Interviewer: The target is nicotinamidase from Exobasidiomycetes: MAIGLLLIDIQYDFIDGSLAVKDAQTILPTVYKLVEKHPFDLIVLSQDWHPPTHISFASTHKKTPFTTFDHVHPLQPAQPIKQELWPDHCVQGTRGAAIESGLAERLESISPGSLKTASSSEDPQEKQTNRKVVLVRKGTQQDADGYSAFSLNGYLGFTDLPRILHSWTKESEDERIDTLILCGLATDYCCLRTAIDARKFGFRTIVVEDGVRGVGDDTVSAAWKEMERWGCERVKTAEEAWQTATQKK

The starting minibinder is: MTDLEYQFLFRIIDELDGLKPKEFKKKYKEIKKEEEKKEPDVDYDELSSYVKVFYETPNGGLTGFNVYFKAKTSKEAKKKLFDALDKLDEKDLQ

Predicted complex (target, then binder):
Amino acid sequence: MAIGLLLIDIQYDFIDGSLAVKDAQTILPTVYKLVEKHPFDLIVLSQDWHPPTHISFASTHKKTPFTTFDHVHPLQPAQPIKQELWPDHCVQGTRGAAIESGLAERLESISPGSLKTASSSEDPQEKQTNRKVVLVRKGTQQDADGYSAFSLNGYLGFTDLPRILHSWTKESEDERIDTLILCGLATDYCCLRTAIDARKFGFRTIVVEDGVRGVGDDTVSAAWKEMERWGCERVKTAEEAWQTATQKK
Amino acid sequence: MTDLEYQFLFRIIDELDGLKPKEFKKKYKEIKKEEEKKEPDVDYDELSSYVKVFYETPNGGLTGFNVYFKAKTSKEAKKKLFDALDKLDEKDLQ
């Protein structure tokens, strides 16, 4: 039994930038404890990494942020997809897209060089990815949006995350990741969609209350109900999360 | 595994997920019939499915069952997926 830690979109635009989540910084002590105090077999970070004119930006459409519009996707032309519009955020190469520095420093100490850009993962000479810390970028395609760390909205495409988790094994052992602990931003968007996908991909999924913060009170309340409906386990603290994950269910 | 391989699985699974047993059974029969008409067999490097499909319990929660297989073609993957779903239909959706 191997345990992974998913750290969802812990980036400056969601902490104090253009899409700041209320009290987002209060997740950091819990996230730091998980990273520092527990021997996870794999730590995966998701990173929103948008091109400057991404389809999710209100500015791209000359519309007001925090609105929606129907979008005809090339793969589903007969059925419009609802596109939510946000302020410009997590633009590639900006501070807003950077992983929070306290987290980044801790992860660099654990696994130097693991927070490299997507270009280093395309280097043929670095095909082996048995690193303890892995970075998964999402939202990189101009015309496609995805809240989940696993997939584009509507399952129109997938990140590397399903393959990374499925192909992971310990050295010389046939042990697989079967349990995920999830923290990050935002409870009611990327965390929610990732948690549900984690269940659909067959993982026991533990979501840490003190490790997530969300956009709206009603949407956060609904997100917890939905995650629990899909069989996600709700715990309060980093310590409870680790104790729960190490117990067979 | 490529986007195409996961798109195949989730195109089918997403329509079934969360349905009540009777609706699940009905929708599965419709999907199975529709998929029999699709033609091009697509080669995969190797599709390794480890996913859960969910249906609603009487108490309003969801019960998941594992769908695990390996396949090298879309025809093989479709057969294995349907074989797994047929077992669920015989036991759990009665």

Designer: All structures and binding effects here are predictions, not measurements, and may be mistaken.

Interviewer: The first round changes the binder's aspartate 3 to asparagine, serine 48 to aspartate and serine 49 to alanine. What happens?

Designer: Predicted affinity rises, and this becomes the working design. Asn3 rests against the target's Phe158, as Asp3 does, but adds a hydrogen bond to its backbone, perhaps because an amide can donate one. Binder Asp48 and Ala49 make no lasting contact, though no mutation can be credited alone.

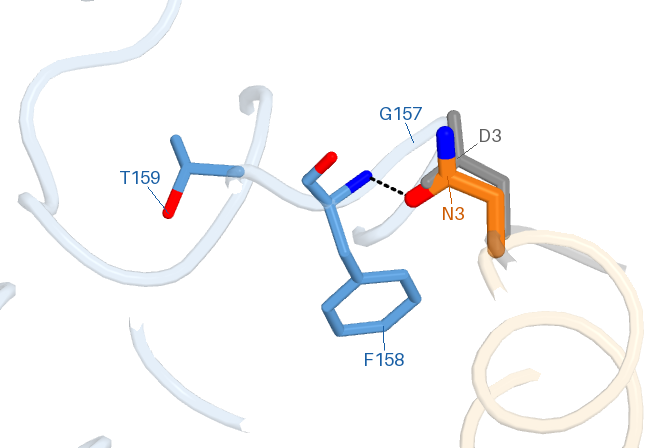
Aspartate 3 to asparagine, with the old side chain gray, the new one orange, and target Gly157, Phe158 and Thr159 blue. In every panel, a dashed line is a polar contact in that particular model; the text goes by what most predictions agree on, which may be fewer bonds.

Interviewer: What about tyrosine 6 to glutamate, glutamine 7 to histidine, aspartate 14 to tyrosine and leucine 62 to tryptophan?

Designer: The calculation strongly disfavors them and gives no reliable pose. In the working design, Tyr6 covers the target's Phe158, Pro162 and Phe201, a greasy patch that probably suits glutamate poorly.

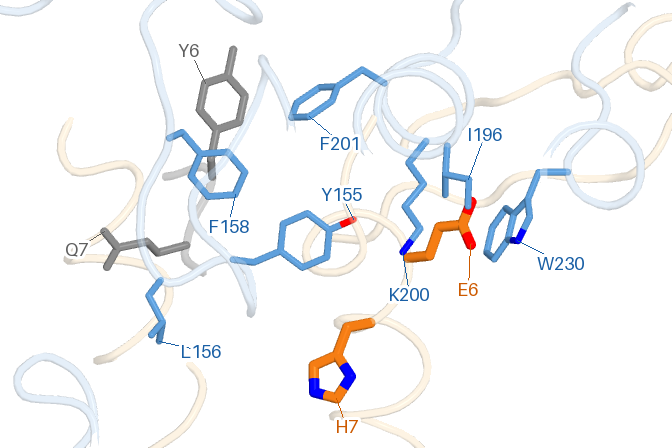
Tyrosine 6 to glutamate and glutamine 7 to histidine, overlaid on the earlier pose near target Leu156, Phe158 and Phe201.

Interviewer: And asparagine 3 to glutamine, phenylalanine 10 to tryptophan, lysine 52 to glutamine and glutamate 56 to tryptophan?

Designer: Predicted affinity falls sharply, and the binder's placement becomes uncertain. Its Phe10 normally fits among target Tyr155, Phe158, Lys200 and Phe201, where tryptophan may be too large. Replacing Glu56 also removes the charge that pairs with target Arg229.

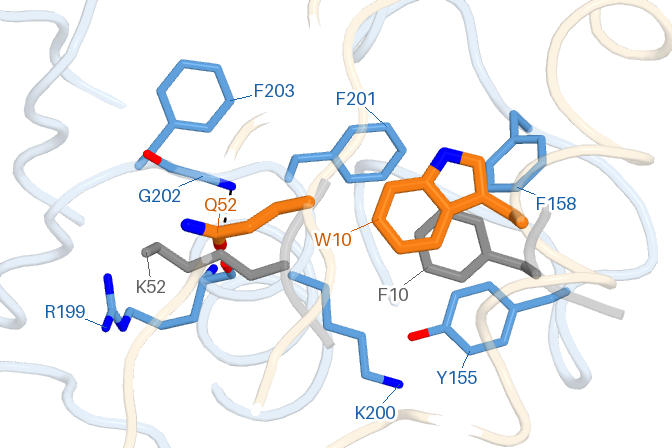
Phenylalanine 10 to tryptophan and lysine 52 to glutamine, with target Tyr155, Phe158, Lys200 and Phe201.

Interviewer: Next come phenylalanine 8 to tyrosine, lysine 52 to asparagine, asparagine 59 to aspartate and glycine 64 to phenylalanine.

Designer: These are favored by the calculation and join the working design. Asn52 keeps the backbone hydrogen bond with target Lys200 and adds one to the backbone of Arg199. Removing a positive charge near that arginine may also help. Binder Phe64 only grazes it, while Tyr8 and Asp59 stay off the interface. Elsewhere, binder Tyr6 and Asp48 gain hydrogen bonds to target Pro162 and Arg176 respectively, while Gln7 loses its bond to target Leu156.

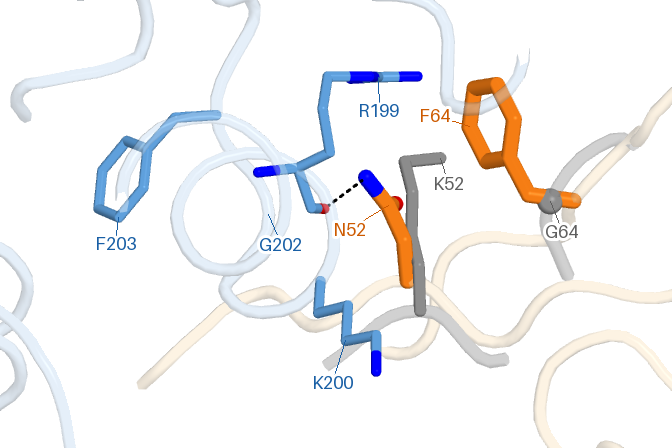
Lysine 52 to asparagine and glycine 64 to phenylalanine, beside target Arg199, Lys200 and Gly202.

Interviewer: How do threonine 2 to methionine, threonine 63 to aspartate and asparagine 66 to arginine fare?

Designer: They are disfavored, so the working design stands. Arg66 gains a hydrogen bond to the backbone of target Gly202, and the other positions make no lasting contact before or after. The contacts don't explain the decline.

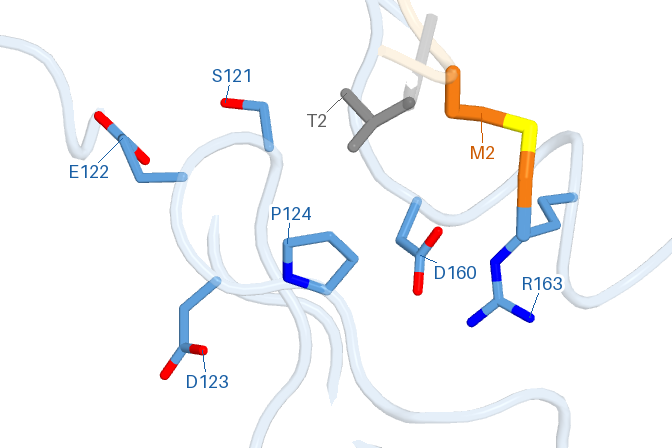
Threonine 2 to methionine, with target Ser121, Pro124 and Arg163.

Interviewer: Then asparagine 3 to tryptophan, aspartate 45 to tryptophan and glutamate 46 to aspartate?

Designer: Predicted affinity falls. Trp3 spreads over target Ser121, Pro124, Phe158 and Arg163, but gives up the hydrogen bond to Phe158, and binder Tyr6 loses its bond to target Pro162. The added packing may not repay those losses. The other mutated residues hardly engage the target.

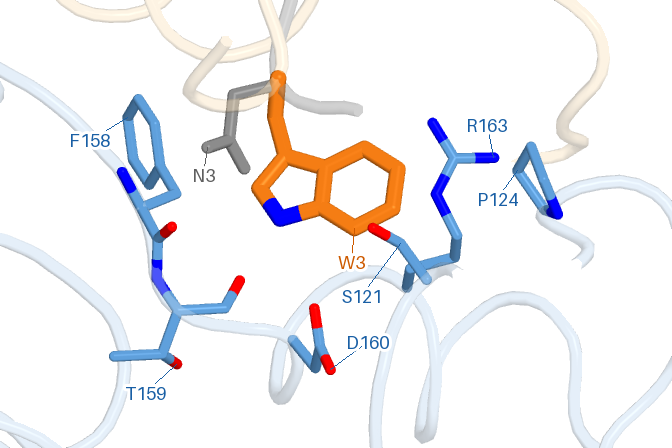
Asparagine 3 to tryptophan, among target Ser121, Pro124, Phe158 and Arg163.

Interviewer: This round has asparagine 3 to glutamate, phenylalanine 10 to alanine, asparagine 52 to serine and phenylalanine 64 to tyrosine.

Designer: It is heavily disfavored. Ala10 still touches target Phe158 but no longer reaches Lys200 or Phe201, and Glu3 loses the bond to the target's backbone. Ser52 and Tyr64 preserve their predecessors' contacts, so I suspect the first two mutations.

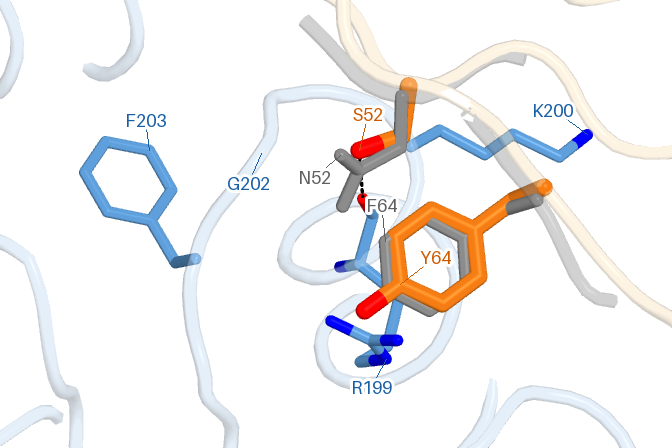
Asparagine 52 to serine and phenylalanine 64 to tyrosine, near target Arg199 and Lys200.

Interviewer: What follows from tyrosine 6 to lysine, glutamine 7 to glutamate and phenylalanine 54 to tyrosine?

Designer: A large fall in predicted affinity, without a trustworthy pose. The working design's Tyr6 both covers the hydrophobic patch and hydrogen-bonds to target His166 and the Pro162 backbone. Lysine probably cannot fill both roles, and Glu7 would bring a charge beside target Phe158.

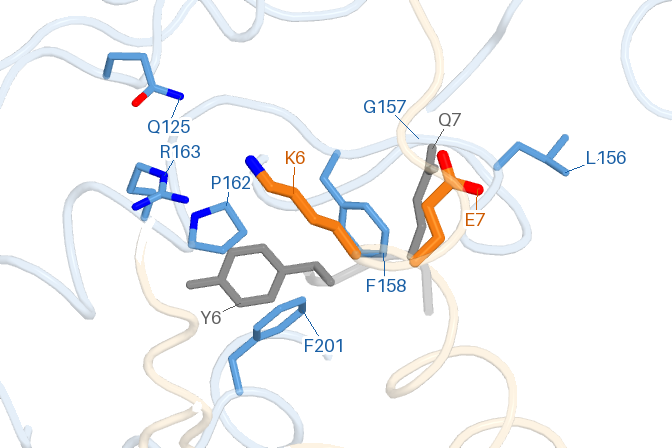
Tyrosine 6 to lysine and glutamine 7 to glutamate, overlaid on the earlier pose near target Phe158, Pro162 and Arg163.

Interviewer: And aspartate 14 to proline, alanine 49 to leucine and phenylalanine 64 to lysine?

Designer: The calculation strongly disfavors the set and cannot place it reliably. Binder Asp14 lies against target Tyr155 from within the first helix, which proline could distort. Leu49 might also crowd target His166, and Lys64 might repel target Arg199.

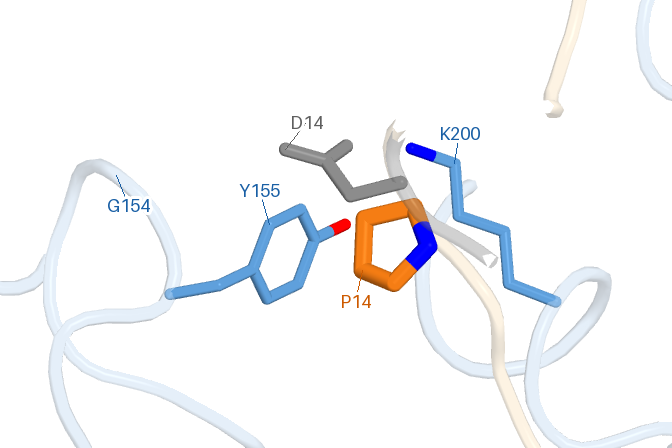
Aspartate 14 to proline, with target Gly154, Tyr155 and Lys200.

Interviewer: What about tyrosine 6 to lysine, leucine 62 to proline and leucine 81 to valine?

Designer: Predicted affinity falls steeply, again leaving the pose uncertain. Besides its Tyr6 ring, the binder loses Leu62, which sits against target Arg229 and Trp230. Proline lacks a backbone NH and may disrupt that strand. Binder Leu81 is outside the interface.

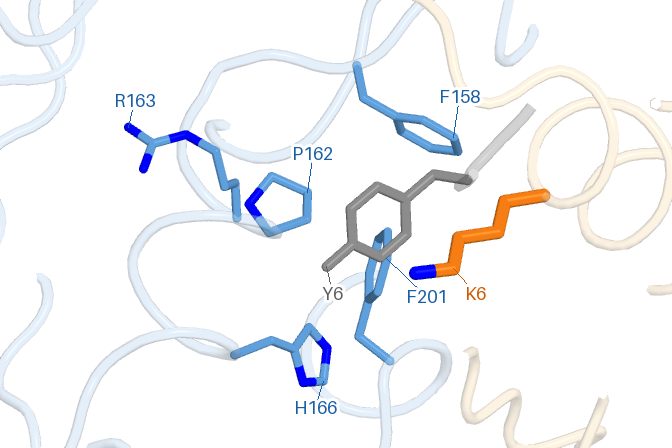
Tyrosine 6 to lysine, with target Phe158, Pro162, His166 and Phe201.

Interviewer: Next are glutamate 15 to glutamine, proline 40 to glutamate and asparagine 66 to arginine.

Designer: Predicted affinity rises, and all three enter the working design. Arg66 reaches the backbone of target Gly202 with a hydrogen bond that Asn66 lacks, while the other positions make no lasting contact. That bond also appears in the earlier, disfavored Arg66 round, so the accompanying mutations seem to matter.

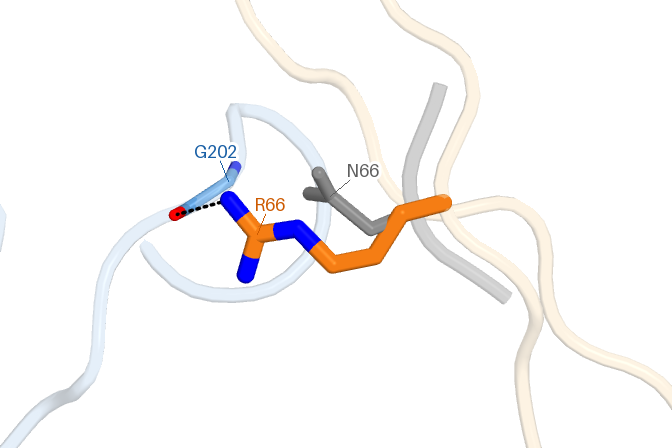
Asparagine 66 to arginine, beside target Gly202.

Interviewer: How about phenylalanine 10 to tyrosine, asparagine 52 to alanine and phenylalanine 54 to tyrosine?

Designer: They are strongly disfavored. Tyr10 gains a hydrogen bond to target Lys200, and Tyr54 bonds to target Arg199 and Trp230. However, Tyr10 loses contact with target Tyr155, and Ala52 cannot make the side-chain bond to the Arg199 backbone. Stripping water from the new hydroxyls may cost more than their bonds return.

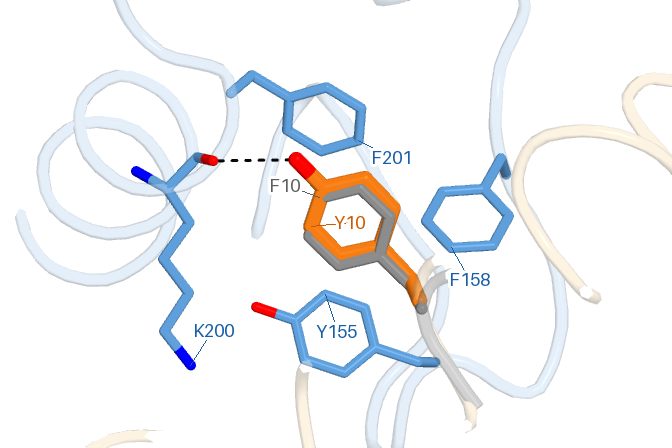
Phenylalanine 10 to tyrosine, among target Tyr155, Phe158, Lys200 and Phe201.

Interviewer: And tyrosine 6 to methionine, aspartate 17 to tyrosine and asparagine 52 to lysine?

Designer: Predicted affinity falls a long way. Met6 still covers the hydrophobic patch but lacks tyrosine's hydrogen bonds. Tyr17 forfeits the salt bridge with target Lys200, and Lys52 trades bonds to target Arg199 and Lys200 for one to Gly202. Binder Asp48 also loses hold of target Arg176, so a depleted polar network is a plausible cause.

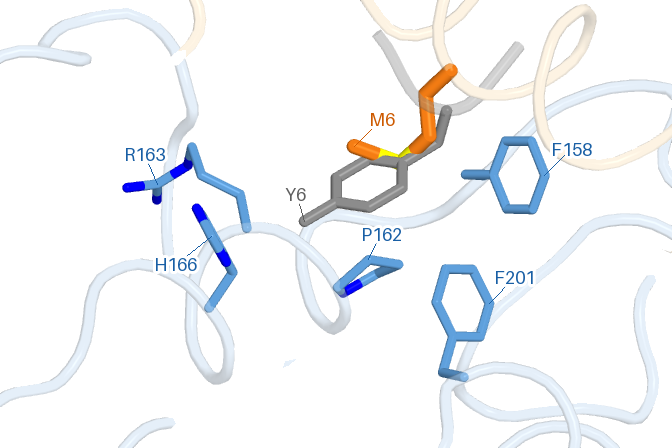
Tyrosine 6 to methionine, with target Phe158, Pro162, His166 and Phe201.

Interviewer: This round brings threonine 2 to serine, asparagine 3 to glutamate, tyrosine 6 to phenylalanine and phenylalanine 10 to alanine.

Designer: The calculation disfavors it. Glu3 loses hydrogen bonds to the target backbone at Phe158 and Thr159. Phe6 keeps most of its packing but has no hydroxyl to bond with, and Ala10 falls short of target Lys200. The decline is milder than in the earlier round with Glu3 and Ala10, so their cost may depend on context.

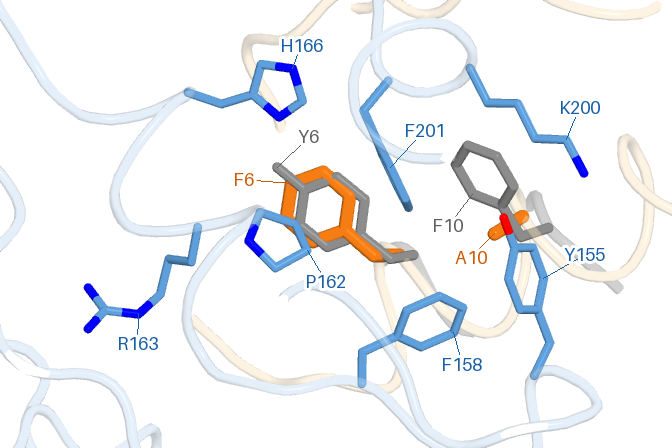
Tyrosine 6 to phenylalanine and phenylalanine 10 to alanine, with target Phe158, Pro162, His166 and Phe201.

Interviewer: What of glutamine 7 to lysine, aspartate 48 to proline and tyrosine 50 to methionine?

Designer: Predicted affinity falls. Pro48 and Met50 settle against target His166, but the salt bridge and hydrogen bond from Asp48 to target Arg176 disappear, and Lys7 merely brushes target Phe158. Those losses may outweigh the new packing.

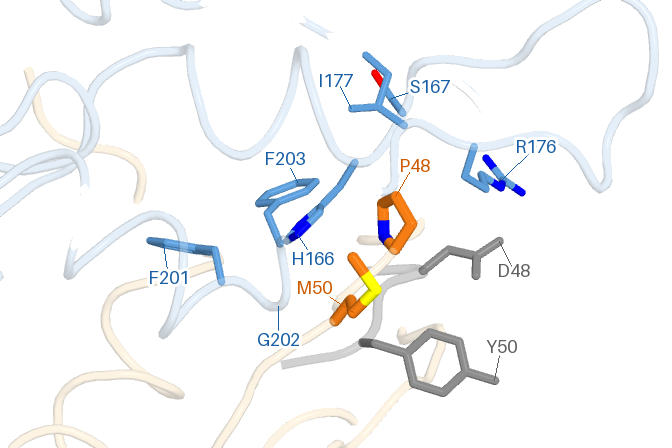
Tyrosine 50 to methionine and aspartate 48 to proline, near target His166, Arg176 and Phe203.

Interviewer: Then phenylalanine 10 to lysine, tyrosine 50 to asparagine and asparagine 52 to tyrosine?

Designer: These are heavily disfavored, and no dependable pose emerges. Lys10 would put a positive charge among the target's aromatic rings and beside its Lys200. Tyr52 is probably too bulky to reproduce asparagine's close approach to the target backbone.

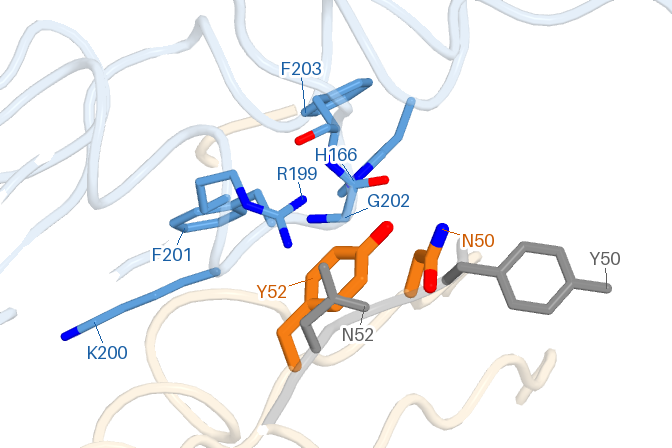
Asparagine 52 to tyrosine and tyrosine 50 to asparagine, overlaid on the earlier pose near target His166, Arg199 and Lys200.

Interviewer: And aspartate 14 to tryptophan, aspartate 17 to glutamate and leucine 62 to tryptophan?

Designer: Predicted affinity falls sharply. Yet Trp14 still meets target Tyr155, Glu17 pairs with target Lys200, and Trp62 lies against target Arg229 and Trp230. Binder Asn3 and Gly60 lose hydrogen bonds to target Thr159 and Arg229 respectively. The extra bulk may shift the binder, but the contacts only partly explain so large a drop.

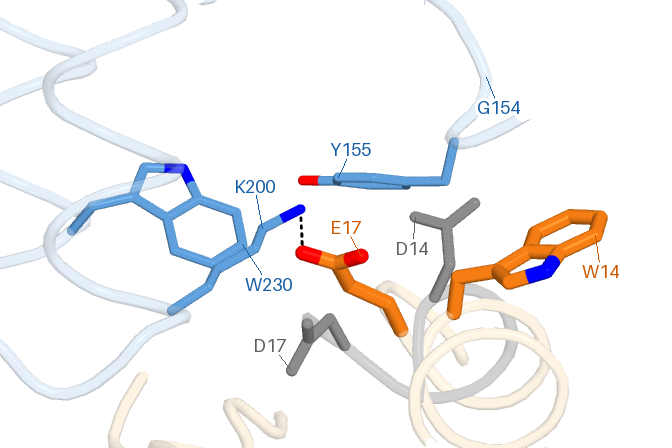
Aspartate 17 to glutamate and aspartate 14 to tryptophan, with target Tyr155, Lys200 and Trp230.

Interviewer: Which design comes out best overall?

Designer: The working design, with predicted affinity far above the start and a confidently modelled interface. It carries Asn3, Tyr8, Gln15, Glu40, Asp48, Ala49, Asn52, Asp59, Phe64 and Arg66: MTNLEYQYLFRIIDQLDGLKPKEFKKKYKEIKKEEEKKEEDVDYDELDAYVNVFYETPDGGLTFFRVYFKAKTSKEAKKKLFDALDKLDEKDLQ

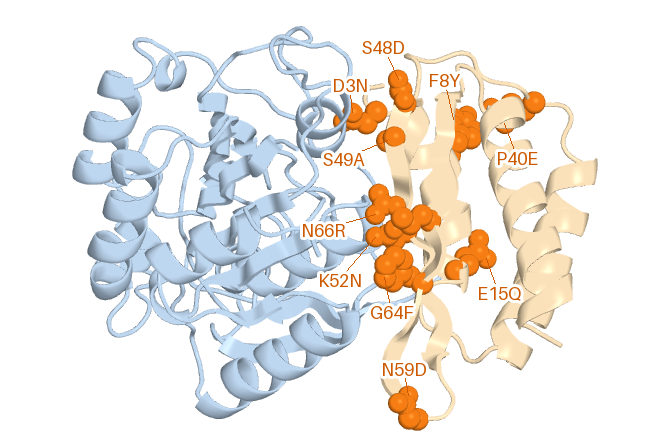
The final complex, with the target pale blue, the binder pale orange and side chains that differ from the start as orange spheres.

Interviewer: So what does this target want from a binder?

Designer: The predictions favor aromatic rings on the binder's first helix, covering the target's Phe158 and Phe201: Tyr6, whose hydroxyl allows hydrogen bonds, and the nonpolar Phe10. On the strands, hydrophobic Phe54 and Leu62 cover target Trp230.

Around that core, they favor hydrogen-bond donors facing the target's backbone, namely the compact Asn3 and Asn52 and the longer Arg66. The binder's acidic Asp17, Asp48 and Glu56 pair with target Lys200, Arg176 and Arg229 respectively.

They disfavor designs with charges at binder positions 6 or 10, prolines in the contacting helix or strands, added hydroxyls at 10 or 54, or extra bulk at 3, 10, 14, 52 or 62. Because every round combines mutations, each of these preferences remains an inference.